# Side-chain replacements in an antibody Fv against a sulfite reductase gamma subunit-like protein

The surface covered by the binder comprises the target's N-terminal loop, the helix that follows it and a neighbouring stretch of β-strand. The target is a bacterial dissimilatory siroheme-sulfite reductase, gamma subunit-like protein, and the binder is an antibody Fv of 238 residues. All structures and effects on binding described here are computed, and none has been measured.

Target sequence: MGYTIVALKEKIMEMYPEITQHGISVGLTFDEEKNAYIVKFEKGGQELITHLEKKDADDCMNNIKCVYLGVQVGQFIKNFQERK

Starting Fv: VH: QVQLVESGGGVVRPGRSLRLSCAASGFTFSSYAMNWVRQAPGKGLEWVAYISSNGSLKVYRDSVKGRFTISRDDSKNTLYLQMNSLRTEDTAVYYCAREYSLLGQVDGGSADMGVWGLGTTVTVSS VL: DIVMTQSPLSLSVTPGEPASISCRSSQSLQSSRGHIFLDWYLQKPGHSPQLLIYLGGLRASGVPDRFSGSGSGTEYTLKISRVEAEDVGVYYCMQILEYPLTFGQGTKLEIK

Folding the sequences together gives this model.
């Protein structure tokens, strides 16, 4: 009983349409020791790696809350657009 | 060329054990999630188990939980299925399958099965 | 578990004619973005399965454009616009929304 990683990735893309709009790639894997997903955002040789605890991923799949990813996505897009 | 070759099948009595191996070549094995899928004689396909690219997530169908263990050794480019307490209903051809990845995509943990091995036959009979 | 039901279970087609295979799921496999958590596989006689269509409608590398997938909600269809002799085999749908991953029971395609 549990969603697949591809289903979670699709949910993340649904909740943050700016990822697709800015051509950002998303990678997911699971870290059993931390009981968390490792989320990687990547574009143009730049990357941001963050964690999404399994409880928070479950809440996101149930349309309850995805707030932590929103901040990380926003920061990544801002940093990339400024082209420092 | 991308290739998966299973081995370790055979004929065993119920309650015994077998270890299946799947030798991978032609791609970076450590970057891909892997699956085992089986097909009983004259029957359809049945998913058995999944292991993520880093090996941290392992998922099993209920009928094999506690009896089968999926594992990988990236240094040997090999996927394993340890099958304990075998039952007659485990009789099947066992395939290993690599997740699908389209050119240039980062795709860890996909459920799609884009590359399949040749299969190895397990027969469990008294 | 998500149950996948295929119809028909077997199909005889004259070469050059179209074929259509249906797959029904016990719950929706569709995302709000319109992506479909469903694959189609072909197993040719004596061979391992091969991926044809992923995410409901995307053709895997090397798959001819005569194969197409579509559907919505709980109803999905694989179409072959012009059946060729090499298309003979058993077609399976499989859902990729949740574990356990589940296949339909298969549709055998034969040439008349």
């Amino acid at each position: 009983m549990g969603y697949t990683i591809v289903a979670l990735k699709e949910k993340i893309m649904e909740m943050y349409p700016e990822i697709t709009q800015h051509g950002i790639s998303v990678g997911l894997t699971f870290d059993e020791e931390k009981n968390a997903y490792i989320v990687k955002f990547e574009k143009g040789g730049q990357e941001l790696i963050t964690h999404l605890e399994k409880k928070d991923a479950d809440d996101c799949m149930n349309n309850i809350k995805c707030v932590y990813l929103g901040v990380q996505v926003g920061q990544f897009i801002k940093n990339f657009q400024e082209r420092k | 060329q991308v290739q998966l070759v299973e081995s370790g099948g055979g004929v065993v009595r119920p309650g015994r054990s077998l270890r299946l191996s799947c030798a991978a070549s032609g791609f970076t094995f450590s970057s891909y999630a892997m699956n085992w899928v089986r097909q009983a004689p004259g029957k359809g396909l049945e998913w058995v188990a999944y292991i993520s690219s880093n090996g941290s997530l392992k998922v099993y169908r209920d009928s094999v939980k506690g009896r089968f263990t999926i594992s990988r050794d990236d240094s040997k480019n090999t996927l394993y299925l340890q099958m304990n307490s075998l039952r007659t209903e485990d009789t099947a051809v066992y395939y290993c399958a690599r997740e699908y990845s389209l050119l240039g995509q980062v795709d860890g943990g996909s459920a799609d099965m884009g590359v399949w091995g040749l299969g190895t036959t397990v027969t469990v009979s008294s | 578990d998500i149950v996948m039901t295929q119809s028909p279970l077997s199909l005889s087609v004259t070469p050059g004619e179209p074929a259509s295979i249906s797959c029904r799921s016990s719950q929706s496999l569709q995302s709000s973005r319109g992506h479909i958590f469903l694959d189609w596989y072909l197993q040719k006689p004596g061979h391992s399965p091969q991926l044809l269509i992923y995410l409901g409608g995307l053709r895997a590398s090397g798959v001819p454009d005569r194969f197409s997938g579509s559907g919505s909600g709980t109803e999905y269809t694989l179409k072959i616009s012009r059946v060729e002799a090499e298309d003979v085999g058993v077609y399976y749908c499989m859902q990729i929304l949740e574990y356990p991953l589940t296949f339909g029971q298969g549709t055998k395609l034969e040439i008349k």

Residues are numbered sequentially along each chain, without an antibody numbering scheme. Each candidate is made from, and compared with, the best design so far, called the parent.

## 1. Light-chain R33H

Light-chain R33, in CDR-L1, lies against target helix residues E10, M13 and E14 and forms a salt bridge with E10. The predicted annotation for R33H is affinity-reducing.

The candidate cannot be placed reliably on the target, so its contacts are unknown. Histidine is shorter than arginine and mostly uncharged, which probably makes it a poorer partner for this acidic patch. The starting design remains the parent.

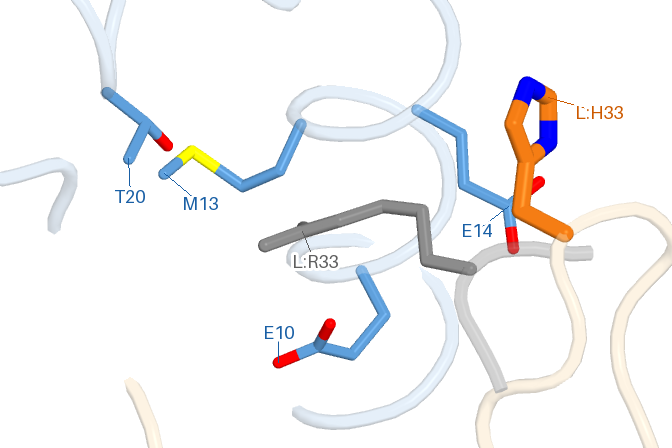
Light-chain R33H beside target E10, M13, E14 and T20, with the old side chain in gray, the new one in orange and target residues in blue, as in all close-ups. These views use one predicted model apiece and draw its polar contacts as dashes; the discussion ignores those that don't recur across predictions.

## 2. Heavy-chain G109D

Heavy-chain G109, in CDR-H3, makes only glancing contact with target I5, V6 and L28. By the model's reckoning, the G109D candidate is a stronger binder than the parent.

The aspartate rests against target I5 and forms a main-chain hydrogen bond with the backbone of target L28, while light-chain R33 loses its packing against target E10. No salt bridge appears, so the gain plausibly comes from added packing and a loop better seated on the strand. G109D is carried forward.

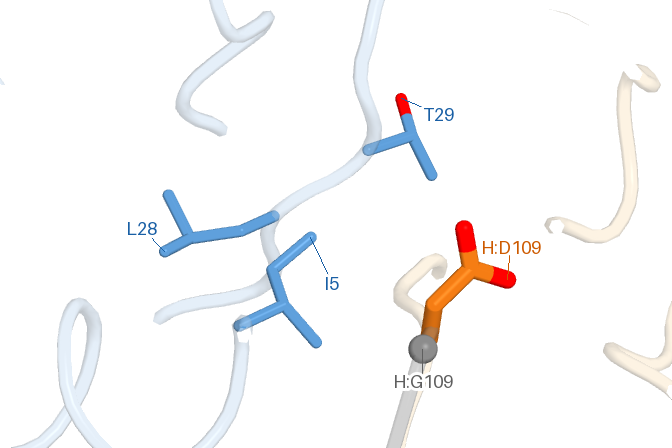
Heavy-chain G109D with target I5, L28 and T29.

## 3. Heavy-chain N54Y

In CDR-H2, heavy-chain N54 hydrogen-bonds to the backbone of target F30. When the N54Y candidate is set against the parent, its predicted binding is inferior.

The tyrosine lies against target D31 and I38 but makes no bond to F30. Heavy-chain S56 also loses its packing on target D31, although light-chain R33 regains its own on target E10. The new surface contact apparently does not repay the loss of a well-placed hydrogen bond, and the asparagine is kept.

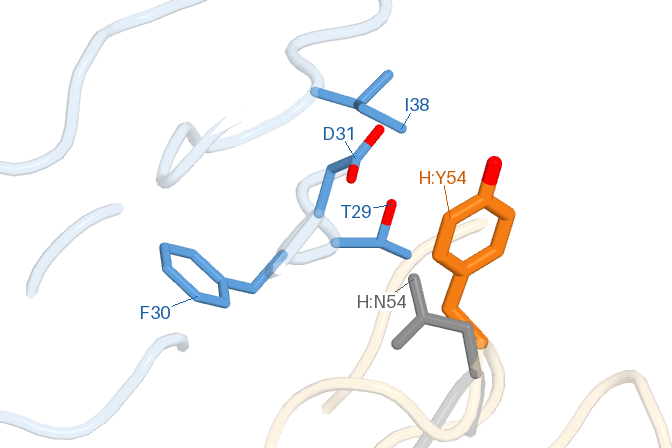
Heavy-chain N54Y with target T29, F30, D31 and I38.

## 4. Light-chain S31D

Light-chain S31, in CDR-L1, sits against target E10 and hydrogen-bonds to it. In this binder, S31D is predicted to reduce binding sharply.

The modelled arrangement is too uncertain for new contacts to be assigned. A likely explanation is that the replacement removes a small hydrogen-bond donor and puts a negative charge beside target E10 and E14. The parent is unchanged.

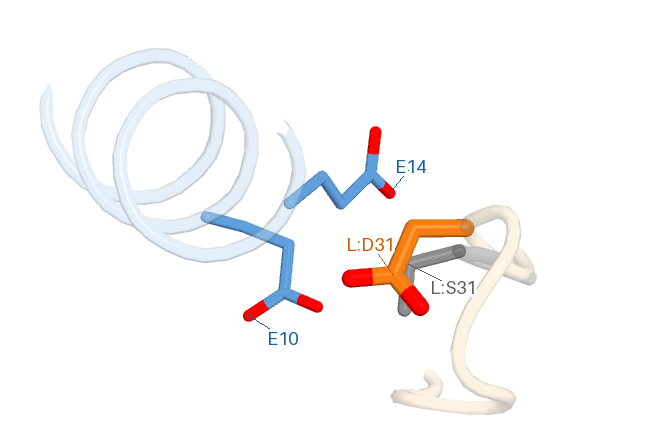
Light-chain S31D, superimposed on the parent's pose, with target E10 and E14.

## 5. Light-chain L97I

Light-chain L97, in CDR-L3, uses its main chain to hydrogen-bond with both the backbone and the side chain of target T4. If L97I is made in this binder, predicted binding goes down.

Isoleucine keeps the same bonds, so the contacts do not explain the result. Branching closer to the backbone may suit this loop less well, but that is conjecture. Leucine stays.

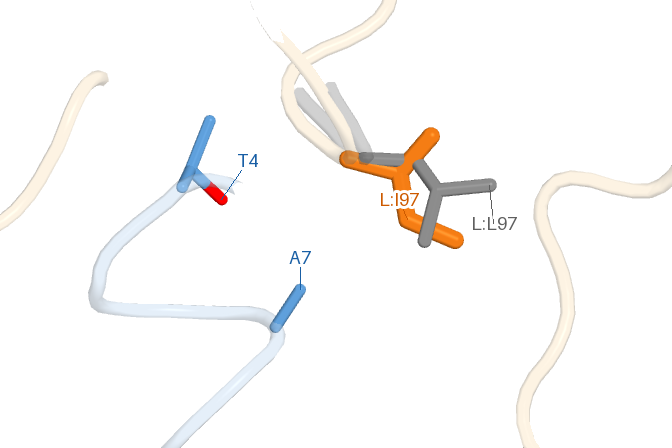
Light-chain L97I with target T4 and A7.

## 6. Heavy-chain D107S

Heavy-chain D107, in CDR-H3, only grazes target strand residues G27, L28 and K40. If D107S is introduced, the computed verdict for binding is essentially no change.

Serine brushes the same residues just as lightly, and light-chain R33 recovers its packing against target E10. The aspartate's charge therefore seems to bring little net benefit, despite the nearby target K40. The replacement is not adopted.

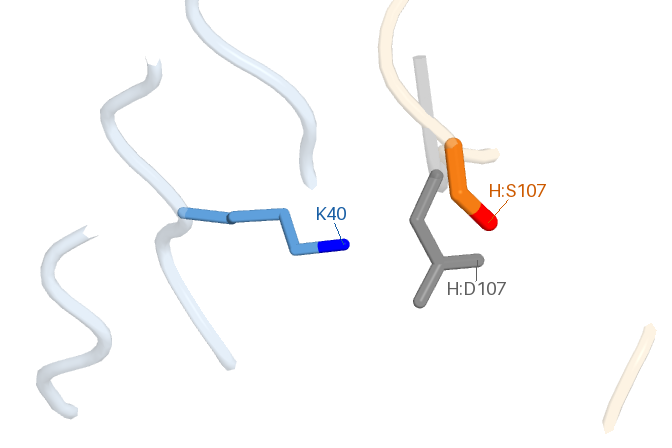
Heavy-chain D107S with target K40.

## 7. Heavy-chain S53L

Heavy-chain S53, in CDR-H2, is in marginal contact with target T29. The predicted annotation for S53L is strongly affinity-reducing.

Leucine packs against T29, and light-chain R33 again packs against target E10, so the contacts alone do not account for the large loss. One possibility is that a bulky side chain here crowds CDR-H2 where it meets the target strand. The parent keeps its serine.

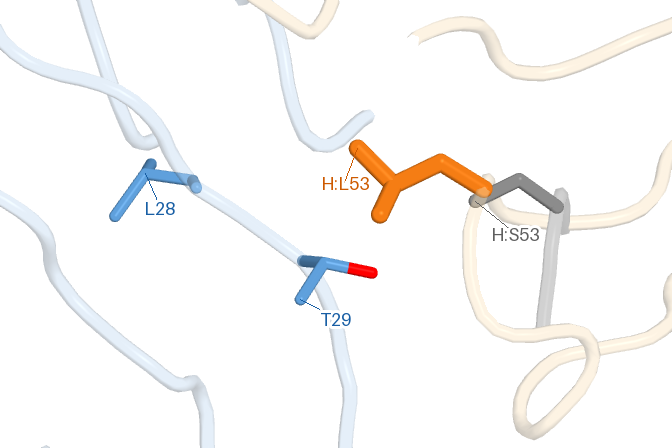
Heavy-chain S53L with target L28 and T29.

## 8. Heavy-chain L57F

Heavy-chain L57, also in CDR-H2, makes a nonpolar contact with target F30. By the model's reckoning, the L57F candidate is about as good a binder as the parent.

Phenylalanine preserves the contact with F30, while heavy-chain S56 loses its packing against target D31. The site appears to accept a larger hydrophobic group without rewarding it, and L57F is not carried forward.

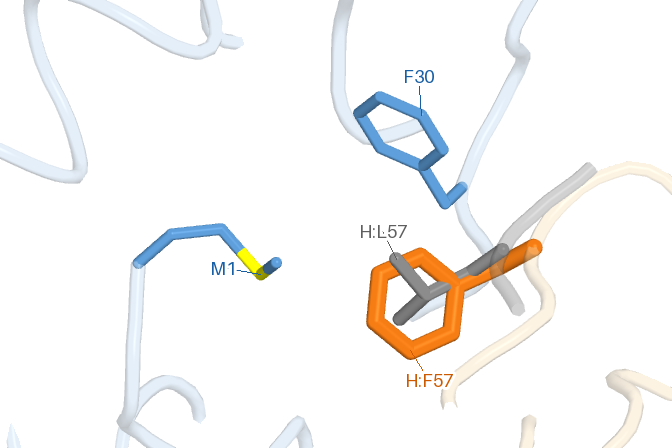
Heavy-chain L57F with target M1 and F30.

## 9. Heavy-chain D107L

The parent still has aspartate at heavy-chain position 107, just within reach of target G27, L28 and K40. Set against the parent, the D107L candidate shows superior predicted binding.

Leucine settles onto target S25, V26, G27, K40 and E42, and light-chain R33 regains its packing against target E10. Target G27 has no side chain, which probably leaves room for leucine to cover the strand and the aliphatic stems of K40 and E42. Because serine made no appreciable difference here, the gain is more likely due to nonpolar packing than to removal of the charge. This candidate becomes the parent.

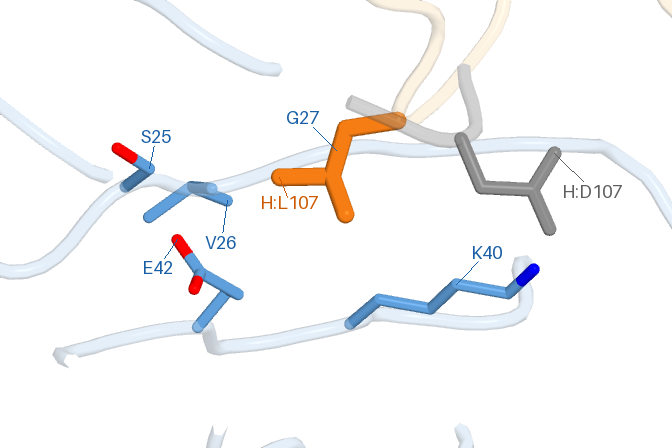
Heavy-chain D107L with target S25, V26, G27, K40 and E42.

## 10. Light-chain Y99F

Light-chain Y99, in CDR-L3, lies against target Y3 and T4 and shares a backbone hydrogen bond with target G2. In this binder, Y99F greatly reduces computed binding.

No dependable bound geometry emerges for the candidate. The replacement removes only the hydroxyl, for which the parent's contacts show no specific role, so the size of the loss is unexplained. The group might help to organize the binder's own loops. Tyrosine is retained.

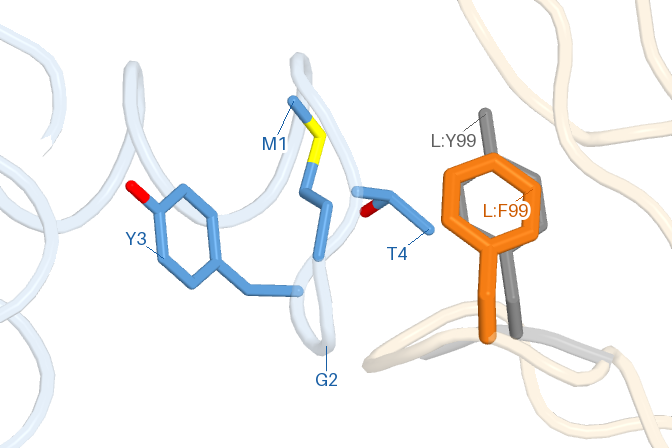
Light-chain Y99F with target M1, G2, Y3 and T4.

## 11. Heavy-chain A111V

Heavy-chain A111, in CDR-H3, scarcely reaches target V6. If A111V is made, modelled binding to the target goes up.

Valine packs against target T4, the residue that CDR-L3 holds through hydrogen bonds. Packing is lost between light-chain R33 and target E10 and between light-chain I96 and target V6. The larger side chain probably fills space beside T4 well enough to outweigh these losses. A111V joins G109D and D107L in the parent.

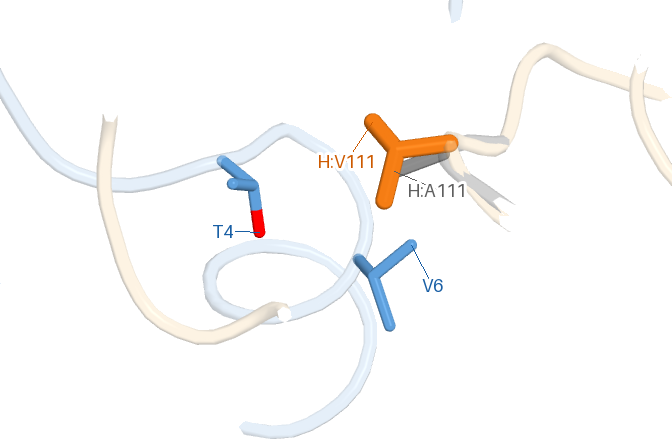
Heavy-chain A111V with target T4 and V6.

## 12. Light-chain I96V

In the current parent, light-chain I96 of CDR-L3 engages target T4 through a main-chain hydrogen bond. If I96V is introduced, the expected verdict for binding is no appreciable change.

Valine keeps that bond, although heavy-chain V111 no longer packs against T4. A contact made by the backbone plausibly tolerates a slightly shorter side chain of similar shape. The parent stands.

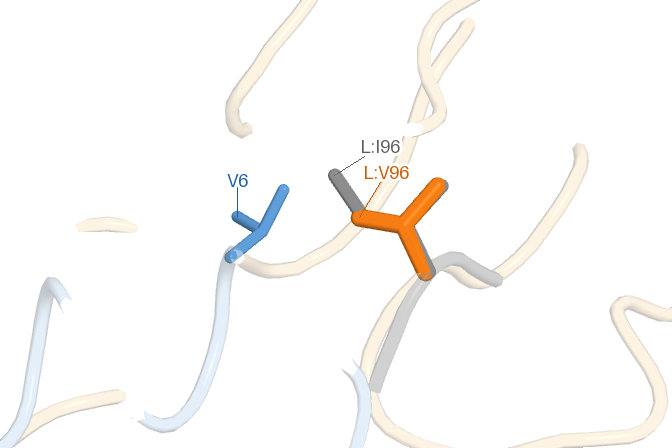
Light-chain I96V with target V6.

## 13. Heavy-chain L57I

Heavy-chain L57 still rests on target F30 in the parent. The predicted annotation for L57I is approximately affinity-neutral.

Isoleucine maintains the F30 contact and also reaches target M1, with no evident benefit. Together with L57F, this suggests that hydrophobic side chains of several shapes serve about equally well here. Leucine is kept.

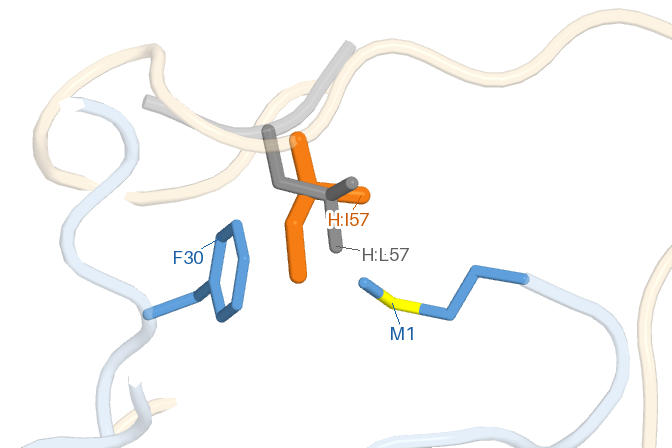
Heavy-chain L57I with target M1 and F30.

## 14. Heavy-chain S56R

Heavy-chain S56, in CDR-H2, hydrogen-bonds to the backbone of target F30 and E32 and lies against F30 and D31. By the model's reckoning, the S56R candidate is a weaker binder than the parent.

Arginine stays against target D31 and forms salt bridges with D31 and E33, but the bonds to the target backbone disappear. Light-chain R33 also loses a hydrogen bond to target T20 while regaining packing on E10. Salt bridges from a long, flexible side chain are probably worth less here than the serine's short-range bonds. The replacement is dropped.

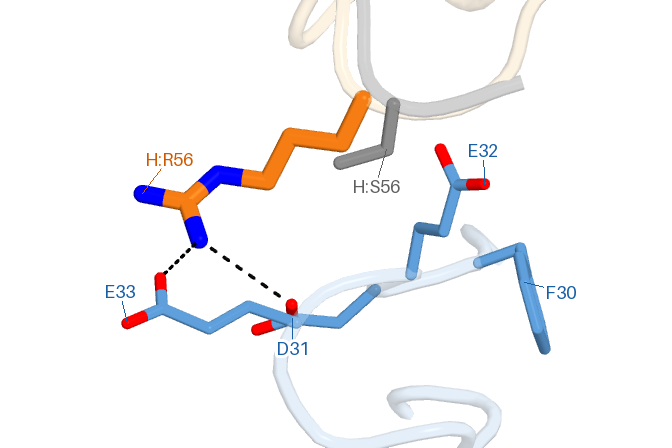
Heavy-chain S56R with target F30, D31, E32 and E33.

## 15. Light-chain S31R

Light-chain S31 remains packed against target E10 and hydrogen-bonded to it. The S31R candidate is set against the parent, and its computed binding is found to be inferior.

Arginine loses the E10 contacts and only skims target E14, and neighbouring light-chain S32 loses its main-chain hydrogen bond to E14. Since aspartate was also unfavorable, the position appears to depend on the size and hydroxyl of serine, for which a complementary charge is no substitute. Serine stays.

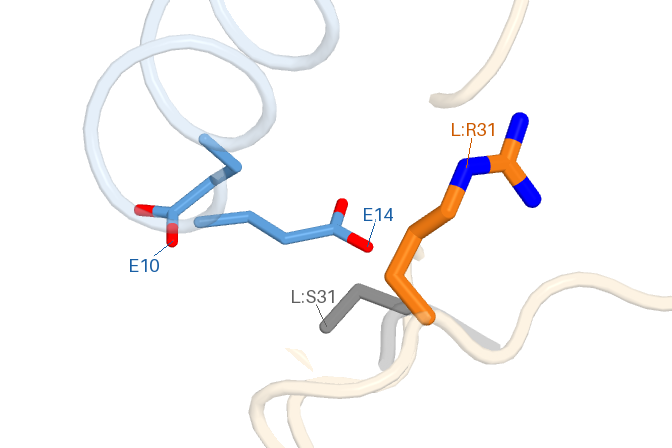
Light-chain S31R with target E10 and E14.

## 16. Light-chain F37L

Light-chain F37, in CDR-L1, covers target helix residues V6, A7 and E10. In this binder, F37L leaves predicted binding about where it was.

Leucine retains only the contact with A7. Light-chain I96 regains packing against target V6, while light-chain L97 loses its bond to the side chain of target T4. The recovered V6 contact may partly compensate for the missing ring. The replacement is not adopted.

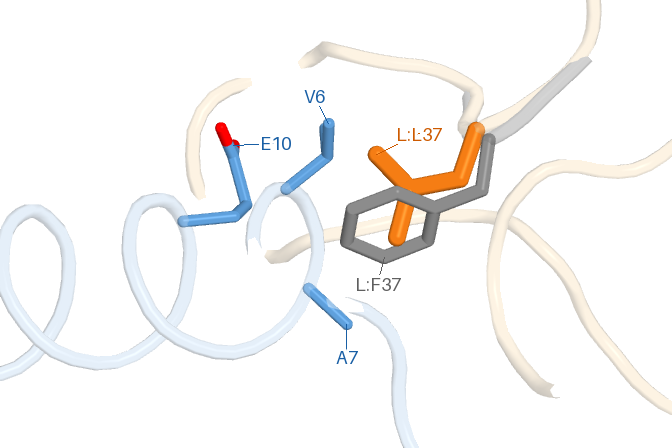
Light-chain F37L with target V6, A7 and E10.

## The resulting design

The best design of the series is candidate 11, which carries heavy-chain D107L, G109D and A111V, all in CDR-H3. It is predicted to bind far better than the starting Fv, and its interface is modelled with confidence.

Final Fv: VH: QVQLVESGGGVVRPGRSLRLSCAASGFTFSSYAMNWVRQAPGKGLEWVAYISSNGSLKVYRDSVKGRFTISRDDSKNTLYLQMNSLRTEDTAVYYCAREYSLLGQVLGDSVDMGVWGLGTTVTVSS VL: DIVMTQSPLSLSVTPGEPASISCRSSQSLQSSRGHIFLDWYLQKPGHSPQLLIYLGGLRASGVPDRFSGSGSGTEYTLKISRVEAEDVGVYYCMQILEYPLTFGQGTKLEIK

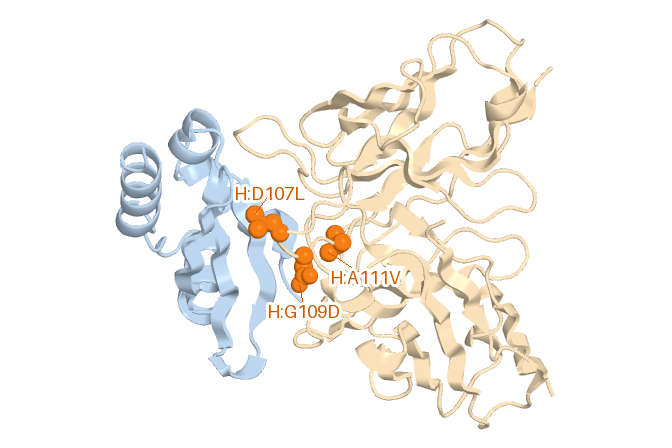
The whole final complex, with the target in pale blue, the binder in pale orange and the side chains that differ from the start as orange spheres.

## What this target wants from a binder

The predictions favor a CDR-H3 that fills out loose contacts. The preferred heavy-chain residues are leucine at 107 over the target strands near G27, aspartate at 109 against target I5 with its backbone bonded to L28, and valine at 111 beside target T4.

Around target F30, they favor compact polar residues in CDR-H2: serine at heavy-chain 53, with N54 and S56 bonding to the target backbone. Heavy-chain 57 accepts leucine, isoleucine or phenylalanine.

At the acidic helix face formed by target E10 and E14, the favored arrangement is serine at light-chain 31 and arginine at 33. Light-chain S32 and H35 add hydrogen bonds but were not varied, and light-chain 37 accepts phenylalanine or leucine. CDR-L3 holds the target's N-terminal loop largely through backbone bonds, yet leucine is preferred at light-chain 97 and tyrosine strongly so at 99, whereas 96 tolerates isoleucine or valine.

The predictions argue most strongly against an acidic residue at light-chain 31, bulk at heavy-chain 53 and loss of the hydroxyl at light-chain 99. They also disfavor exchanging a short hydrogen-bonding side chain for a large one, even where the larger residue offers more surface or a matching charge.